Biochemist: The target is a DUF3231 family protein from Bacillales: MTKGIEALASLLKNFIDEEPKPPLHVGEVMDLWTSYTAFHEAHSLYQVGINCTTDQDLIHVLEQALETSRKDTKMIEEFLLHEGVPLPLVNANKPVSRANSIPEGAKLTDDELANLISVKVAASIIYCAQAMSKTVRSDVGIMFFDIQVHLMKFAAPLKNLMKKRGWLRIPPPYLPPGSPN

The starting minibinder is: MEVILEIYERISKKDKEMAEEFASKVERLVEVFRKLEKDPGNPEYAQQVAEAYASLSATALEILEKLS

Here is the predicted structure of the unmutated complex.
């Protein structure tokens, strides 16, 4: 039984920091490498969203997502370099642009943007669960858990904003034949 | 690591019972992971680790909803 925050912190430090660590297996390497690439691609989408929208609440949500994702990808980057794994090539940061300078046909609407990001976040949460389940290194497993929680923290405010704006696609309830109107 | 400690600390202030449930799931994860480390080819331990992570994630989500 854990007895307060100091006991839990000690348990986790011993769990994550214990040496010597087993070698990374190919699944752990691939999961870290693939997630690094995928999360960097998401940075471009978040910045495109920030560039396209004039909705200040959506900008705030996307800026928080971008900040958190940059911290997470830096954590993965440092881990991969420390373990001697070459980094994948990633896109340069998307430059800042003003919404009213962007041609209408080149823009994503707020509805389109929110829905694309929502799907990507949900897929990323599922991916983290798969990655955690395959780990034999505690530090890798906990890293994916931390990233998963960051994604869950982002997903709720995004969904709430989507509800408020009418961007959320809610399937109609199933109404069997003969149901009242 | 910092996420686990943050969750525990924040929920402790609001619901000590959930905090202890979360901590016990962390302890369970550590326990089964130690078994897997000693016998990495054991499919039963691998399954128990996967279950411990899933249980921890589910409780983390419940806590995050309560804290929001």
């Amino acid at each position: 039984m854990t007895k307060g925050i100091e006991a839990l912190a000690s348990l986790l430090k011993n769990f994550i920091d214990e040496e010597p660590k087993p070698p990374l297996h190919v699944g752990e390497v691939m999961d870290l490498w693939t997630s690094y690439t995928a999360f960097h691609e998401a940075h471009s989408l978040y910045q495109v969203g920030i560039n396209c929208t004039t909705d200040q609440d959506l900008i705030h949500v996307l800026e928080q997502a971008l900040e958190t994702s940059r911290k997470d990808t830096k954590m993965i980057e440092e881990f991969l370099l420390h373990e001697g794994v070459p980094l994948p090539l990633v896109n340069a940061n998307k430059p800042v642009s003003r919404a009213n300078s962007i041609p209408e046909g080149a823009k994503l609407t707020d509805d389109e943007l929110a829905n694309l990001i929502s799907v990507k976040v949900a897929a990323s949460i599922i991916y983290c669960a798969q990655a955690m389940s395959k780990t034999v290194r505690s530090d890798v497993g906990i890293m994916f858990f931390d990233i998963q929680v960051h994604l869950m923290k982002f997903a709720a405010p995004l969904k709430n904003l989507m509800k408020k704006r009418g961007w959320l696609r809610i399937p109609p309830p199933y109404l069997p034949p003969g149901s009242p109107n | 690591m910092e996420v686990i400690l943050e969750i525990y600390e924040r929920i402790s202030k609001k619901d000590k019972e959930m905090a202890e449930e979360f901590a016990s799931k962390v302890e369970r994860l550590v326990e089964v992971f130690r078994k897997l480390e000693k016998d990495p080819g054991n499919p039963e331990y691998a399954q128990q680790v996967a279950e411990a992570y899933a249980s921890l994630s589910a409780t983390a989500l419940e806590i995050l909803e309560k804290l929001s």

Structural biologist: All structures and binding effects here are computed, and only experiments could confirm them.

Biochemist: Binder S57, in helix 3, hydrogen-bonds to target Q148. What is your verdict on S to N at position 57: help, hindrance or neither?

Structural biologist: A large predicted hindrance. Asparagine only grazes target A129, M132, F145 and Q148, and the hydrogen bond disappears, as does binder M1's to target D146. Serine's shorter reach probably suits this spot. The starting design remains the incumbent, our best so far.

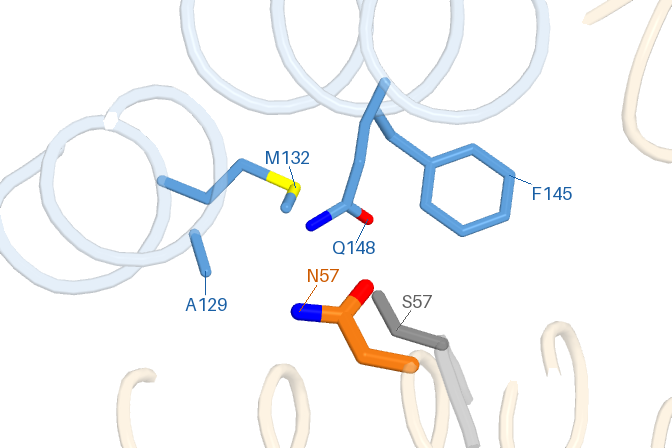
S to N at position 57 near target A129, M132, F145 and Q148, with the old side chain gray, the new orange and target residues blue. These views use one predicted model apiece and draw its polar contacts as dashes; the text counts only contacts that most of the models share.

Biochemist: Binder F33, in helix 2, packs against target F15 and T135 through S138, and L56, in helix 3, against target F145. Is a mutant with F to M at position 33 and L to G at position 56 worse than the incumbent?

Structural biologist: Yes, far worse in the prediction, with no reliable placement. Glycine removes a hydrophobic side chain and may loosen the helix, but neither change is tested alone.

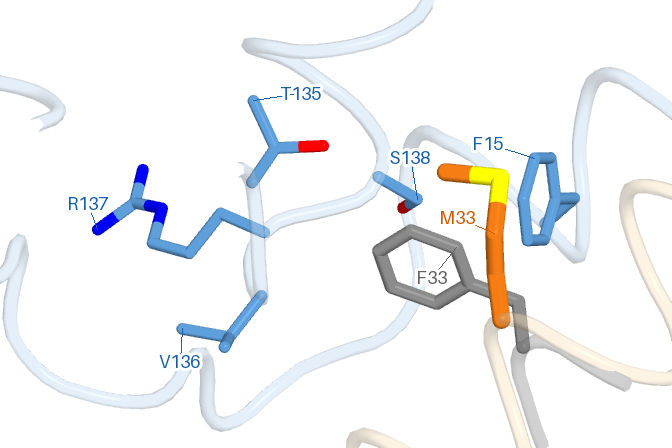
F to M at position 33, overlaid on the incumbent's pose, near target F15 and V136.

Biochemist: Binder M1 touches target L12, K13 and I16, and its backbone hydrogen-bonds to target D146. I7 meets target V149; Q47 has no steady partner. Would M to D at position 1, I to L at position 7 and Q to R at position 47 strengthen the grip?

Structural biologist: No, the predicted grip is much weaker, and the pose is uncertain. Aspartate on a largely hydrophobic patch is one suspect among the three.

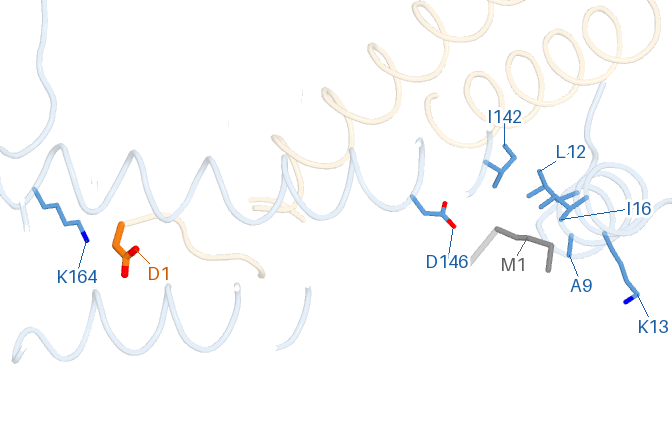
M to D at position 1, overlaid on the incumbent's pose, near target L12, I16 and D146.

Biochemist: Binder E9 rests on target I5, and L64, late in helix 3, on target M152 and K153. Is my colleague right that E to R at position 9 with L to Q at position 64 binds more poorly?

Structural biologist: Yes, according to the prediction. Arginine just brushes target I5, and binder M1 loses its hydrogen bond. Glutamine keeps leucine's partners, though a polar group may suit them less.

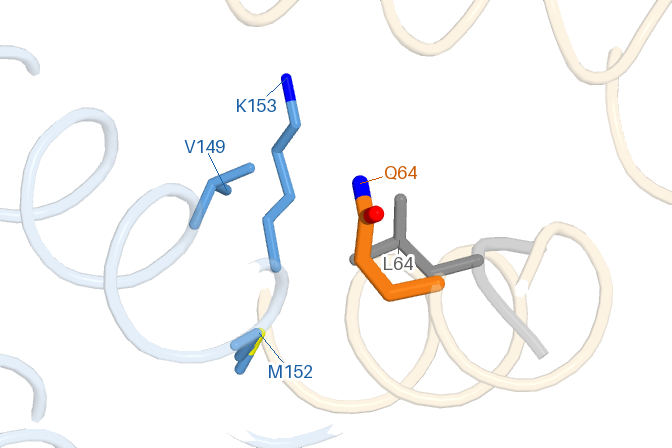
L to Q at position 64 beside target M152 and K153.

Biochemist: Binder I4, in helix 1, packs against target L12 and F145. Rate I to V at position 4.

Structural biologist: Harmful, by the computed result. Valine keeps both partners and new contacts appear elsewhere, so the contacts don't explain it. Perhaps the smaller side chain fills this hydrophobic space less well.

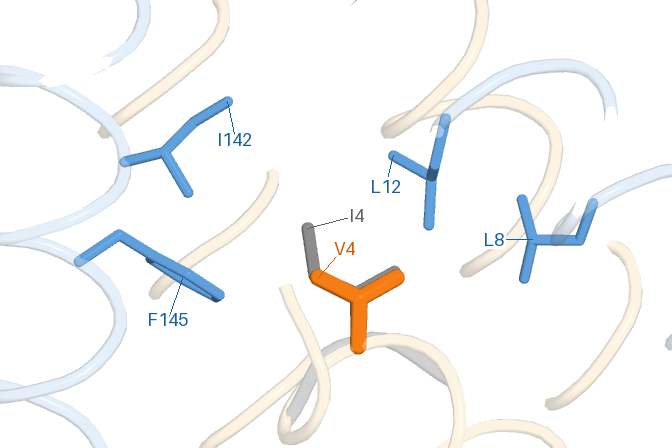
I to V at position 4 beside target L12 and F145.

Biochemist: Binder R34 forms a salt bridge with target E18, A50 touches target S133, and L56 meets target F145. Does combining R to G at position 34, A to L at position 50 and L to K at position 56 enhance binding?

Structural biologist: No, predicted binding falls sharply, and no dependable pose emerges. Glycine cannot form the bridge, leucine may crowd its site, and lysine brings charge to an aromatic contact. Any could contribute.

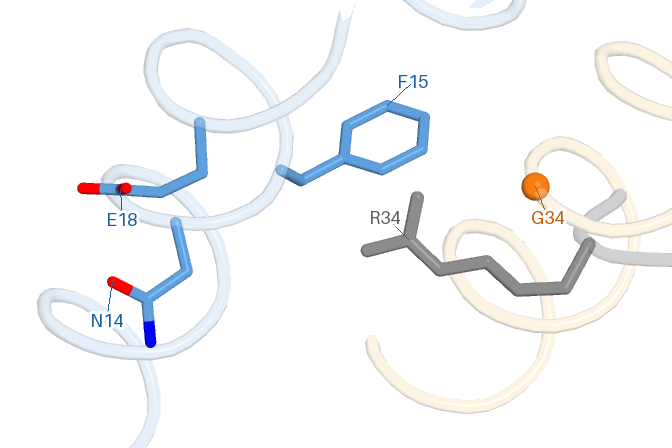
R to G at position 34 near target F15 and E18.

Biochemist: Binder E6 pairs with target K153, Y8 lies against target G4, I5 and L8, and L64 meets target M152 and K153. Do E to Q at position 6, Y to A at position 8 and L to H at position 64 help or hinder?

Structural biologist: They are predicted to hinder greatly, leaving the binder's placement doubtful. Giving up a charge pair and two hydrophobic side chains together may be too much.

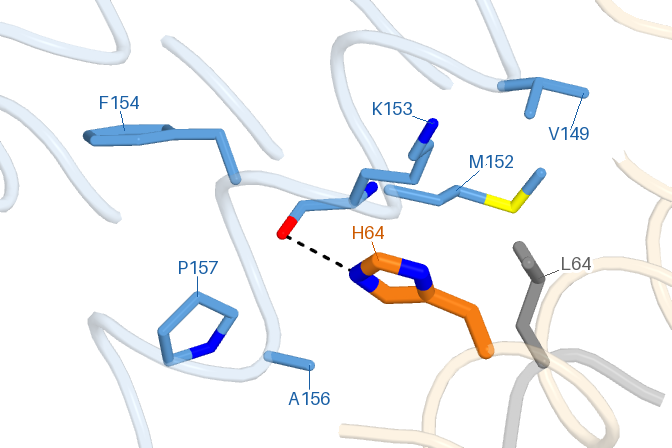
L to H at position 64 near target M152 and K153.

Biochemist: Binder M1 covers target L12, K13 and I16, V30 meets target L11 and F15, and A50 touches target S133. Are M to V at position 1, V to I at position 30 and A to S at position 50 together worse than the incumbent?

Structural biologist: Yes, the mutant is modelled as worse. Valine keeps the backbone bond but loses target K13, isoleucine keeps the same partners, and serine hardly reaches target S133. Thinner packing may be responsible.

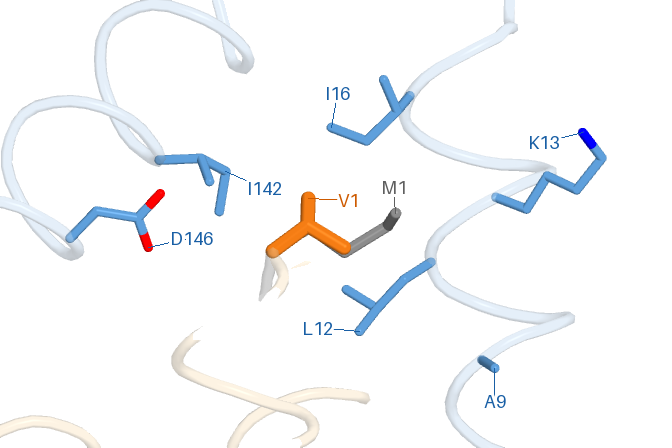
M to V at position 1 near target L12, K13 and I16.

Biochemist: Binder Y53, in helix 3, packs against target M132 and G141. Would Y to V at position 53 strengthen the grip, alongside V to L at position 30 and A to T at position 50, the sites facing target L11, F15 and S133?

Structural biologist: No, it is expected to weaken greatly. Leucine adds target L12 and I142, but threonine only skims target S133, and valine trades target G141 for A129. Losing the ring may outweigh the added packing.

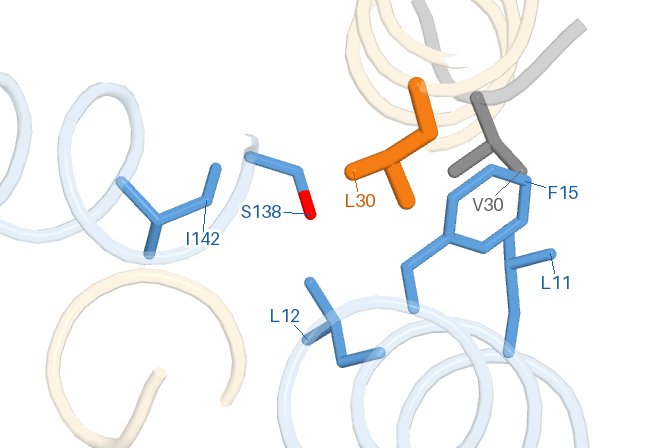
V to L at position 30 among target L11, L12, F15 and I142.

Biochemist: In helix 1, binder V3 touches target D146, V149 and H150, and L5 touches target L8, A9 and L12. Is my colleague right that V to T at position 3 with L to I at position 5 binds more poorly?

Structural biologist: No, it is predicted to bind more strongly and becomes the incumbent. Threonine, shaped like valine, keeps the packing and adds a hydrogen bond to target D146. Isoleucine meets target I5 and A9, while binder I4 gains target L8. The hydrogen bond is a plausible cause, though the changes come as a pair.

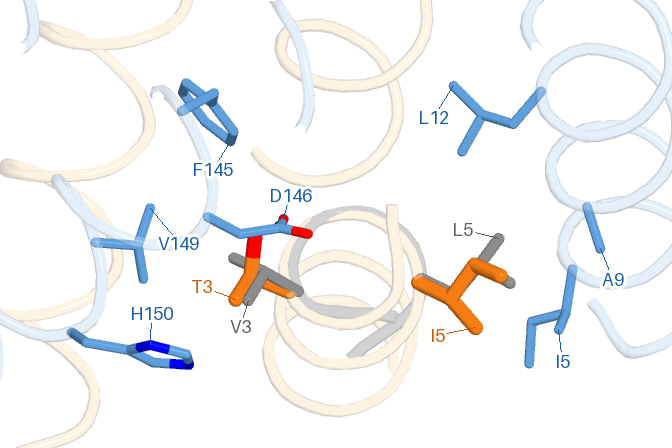
V to T at position 3 and L to I at position 5, near target I5, A9, D146 and V149.

Biochemist: Binder M1 now lies on target L12 and I16, its backbone still bonded to target D146. Rate M to D at position 1 alone.

Structural biologist: Very harmful in the model, with no trustworthy pose. Aspartate probably sacrifices hydrophobic packing while placing negative charge near the target's own aspartate.

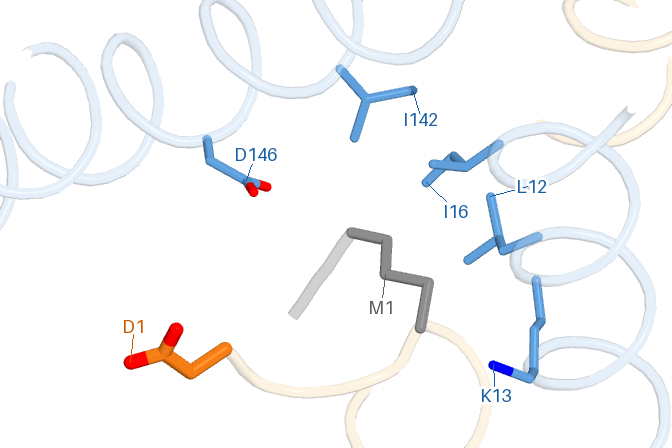
M to D at position 1, overlaid on the incumbent's pose, near target L12, I16 and D146.

Biochemist: Binder A23, in helix 2, has no steady target contact in the incumbent. Does A to L at position 23 enhance binding?

Structural biologist: Yes, predicted binding improves, and the change is kept. Leucine only grazes target L8. Binder L29 gains target F15, but binder V26 loses target L8 and L12, so the contacts offer no clear explanation.

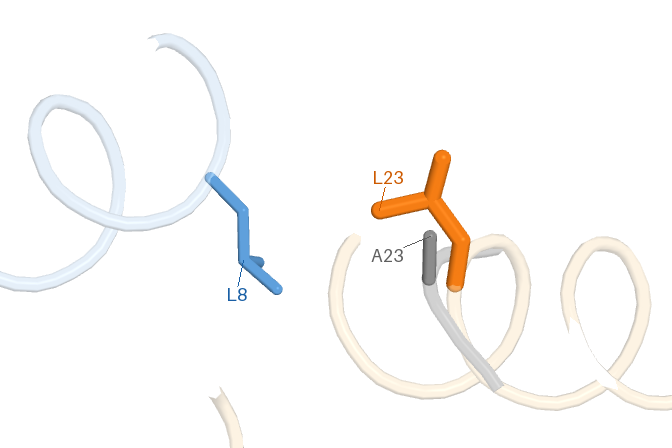
A to L at position 23 near target L8.

Biochemist: Binder E37 sits near the like-charged target E18, and A60 lightly touches target F145 and M152. What is your verdict on E to D at position 37 with A to E at position 60?

Structural biologist: A major predicted hindrance, without a convincing pose. Aspartate keeps the negative charge, and glutamate may force bulk and charge into a hydrophobic spot.

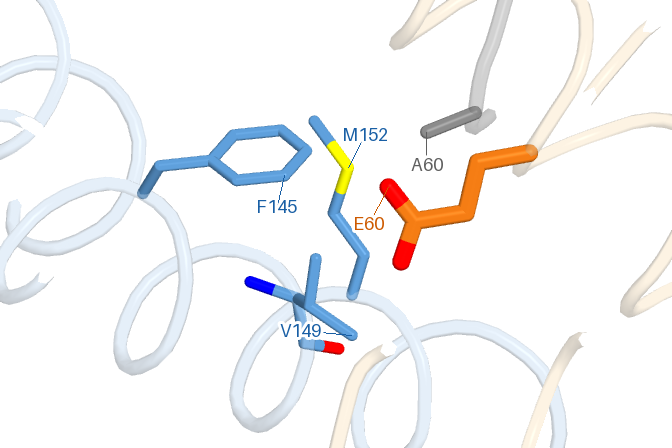
A to E at position 60 near target F145, V149 and M152.

Biochemist: Binder R34 still bridges to target E18, and Y53 covers target M132 and G141. Is R to K at position 34 with Y to H at position 53 worse than the incumbent?

Structural biologist: Yes, it is computed to be worse. Lysine settles against target F15 without the bridge, while histidine keeps tyrosine's partners. The lost bridge or smaller ring could matter, even though binder E37 gains a bridge to target K21.

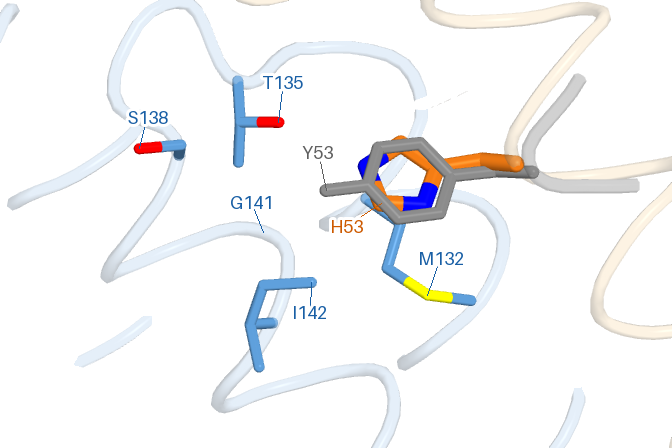
Y to H at position 53 beside target M132 and G141.

Biochemist: Binder Y8 packs against target I5 and L8. Would Y to L at position 8 strengthen the grip, together with R to F at position 34, the partner of target E18?

Structural biologist: No, the modelled grip is far weaker. Leucine retains only target I5, and phenylalanine brushes target F15 with no charge to offer E18. Both losses plausibly count.

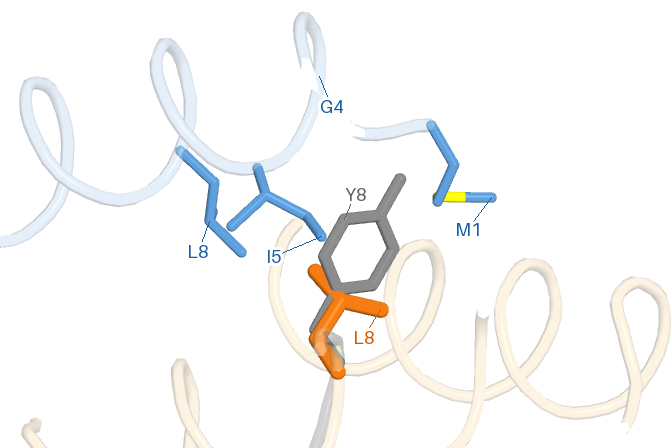
Y to L at position 8 near target I5 and L8.

Biochemist: Binder E9 touches target I5, and F33 touches target F15 and V136 through S138. Is my colleague right that E to W at position 9 with F to W at position 33 binds more poorly?

Structural biologist: Yes, much more poorly in the prediction. Both tryptophans keep the old partners, so the contacts leave this unexplained. Their bulk may fit awkwardly.

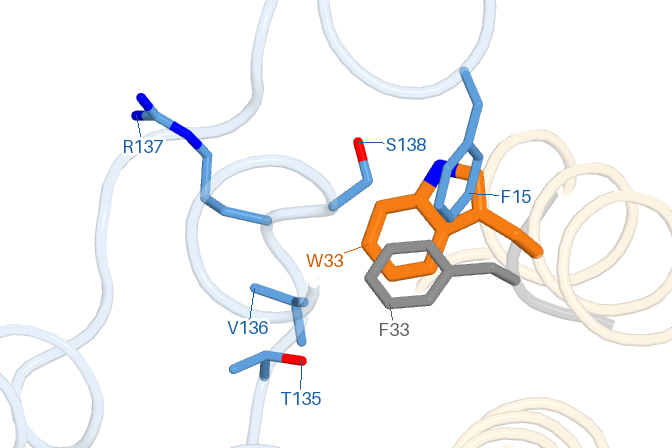
F to W at position 33 near target F15, V136, R137 and S138.

Biochemist: Binder M1 still meets target L12, I16 and D146. Rate M to D at position 1 now that binder L23 is present.

Structural biologist: Harmful again by prediction, though less severely. Aspartate loses methionine's contacts and sits near target D146, while binder T3 loses its hydrogen bond there. That supports the idea of lost packing plus repulsion.

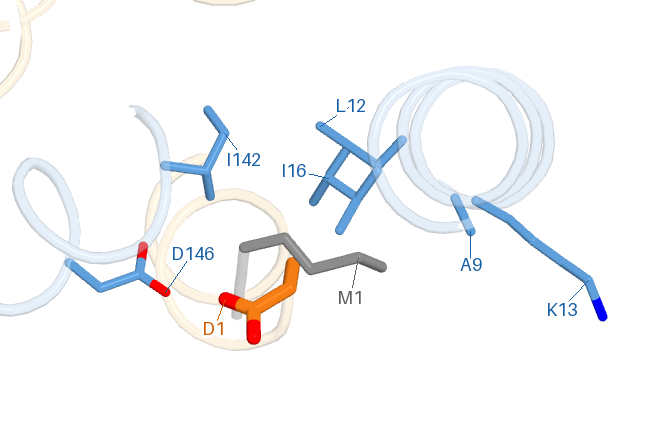
M to D at position 1 near target L12, I16 and D146.

Biochemist: Binder I7 meets target V149, E27 grazes target L11, and F33 lies against target F15 and V136 through S138. Do I to L at position 7, E to L at position 27 and F to N at position 33 enhance binding?

Structural biologist: Yes, predicted binding improves, and all three are kept. The leucines make the same contacts as before. Asparagine retains target F15 and S138 and hydrogen-bonds to the backbone of target V136. Binder E37 gains target P22, V136 and a hydrogen bond to the S138 backbone. A smaller polar residue may suit this target loop's exposed backbone, but no mutant isolates it.

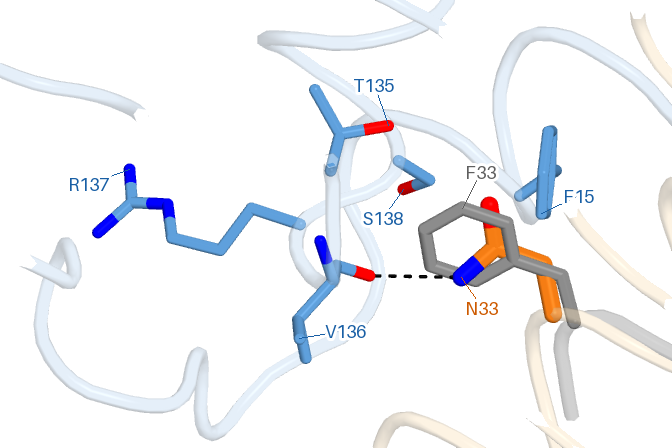
F to N at position 33 near target F15, V136 and S138.

Biochemist: Which design is best overall?

Structural biologist: That mutant, carrying T3, I5, L7, L23, L27 and N33. It is predicted to bind far better than the start, with a confidently modelled interface: METIIELYERISKKDKEMAEEFLSKVLRLVEVNRKLEKDPGNPEYAQQVAEAYASLSATALEILEKLS

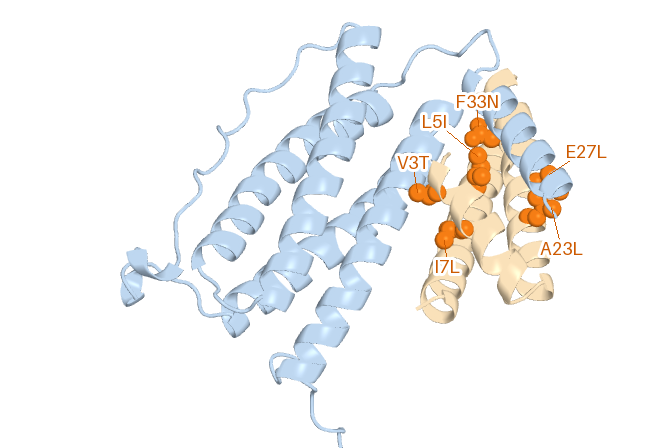
The final complex, with the target pale blue, the binder pale orange and side chains differing from the start as orange spheres.

Biochemist: What does this target want from a binder?

Structural biologist: The predictions favor hydrophobic packing along its helices. Binder M1 and I4 cover target L12 and its surroundings, Y8 meets target I5 and L8, and V30 meets target L11 and F15. In helix 3, binder Y53 covers target M132, L56 and A60 face target F145, and L61 and L64 face target M152. Single changes support methionine at position 1, isoleucine at 4, leucine at 23 and serine at 57; evidence elsewhere comes from combinations or modelled contacts.

They also favor well-placed polar partners: binder T3 for target D146, S57 for target Q148, N33 and E37 for the backbone of target V136 and S138, and salt bridges from binder E6 to target K153 and from R34 to target E18.

They disfavor aspartate at binder position 1, valine at 4 and asparagine at 57. More tentatively, avoid charge or glycine facing target F145, shrinking the binder's tyrosines, replacing its R34, and tryptophans at positions 9 and 33.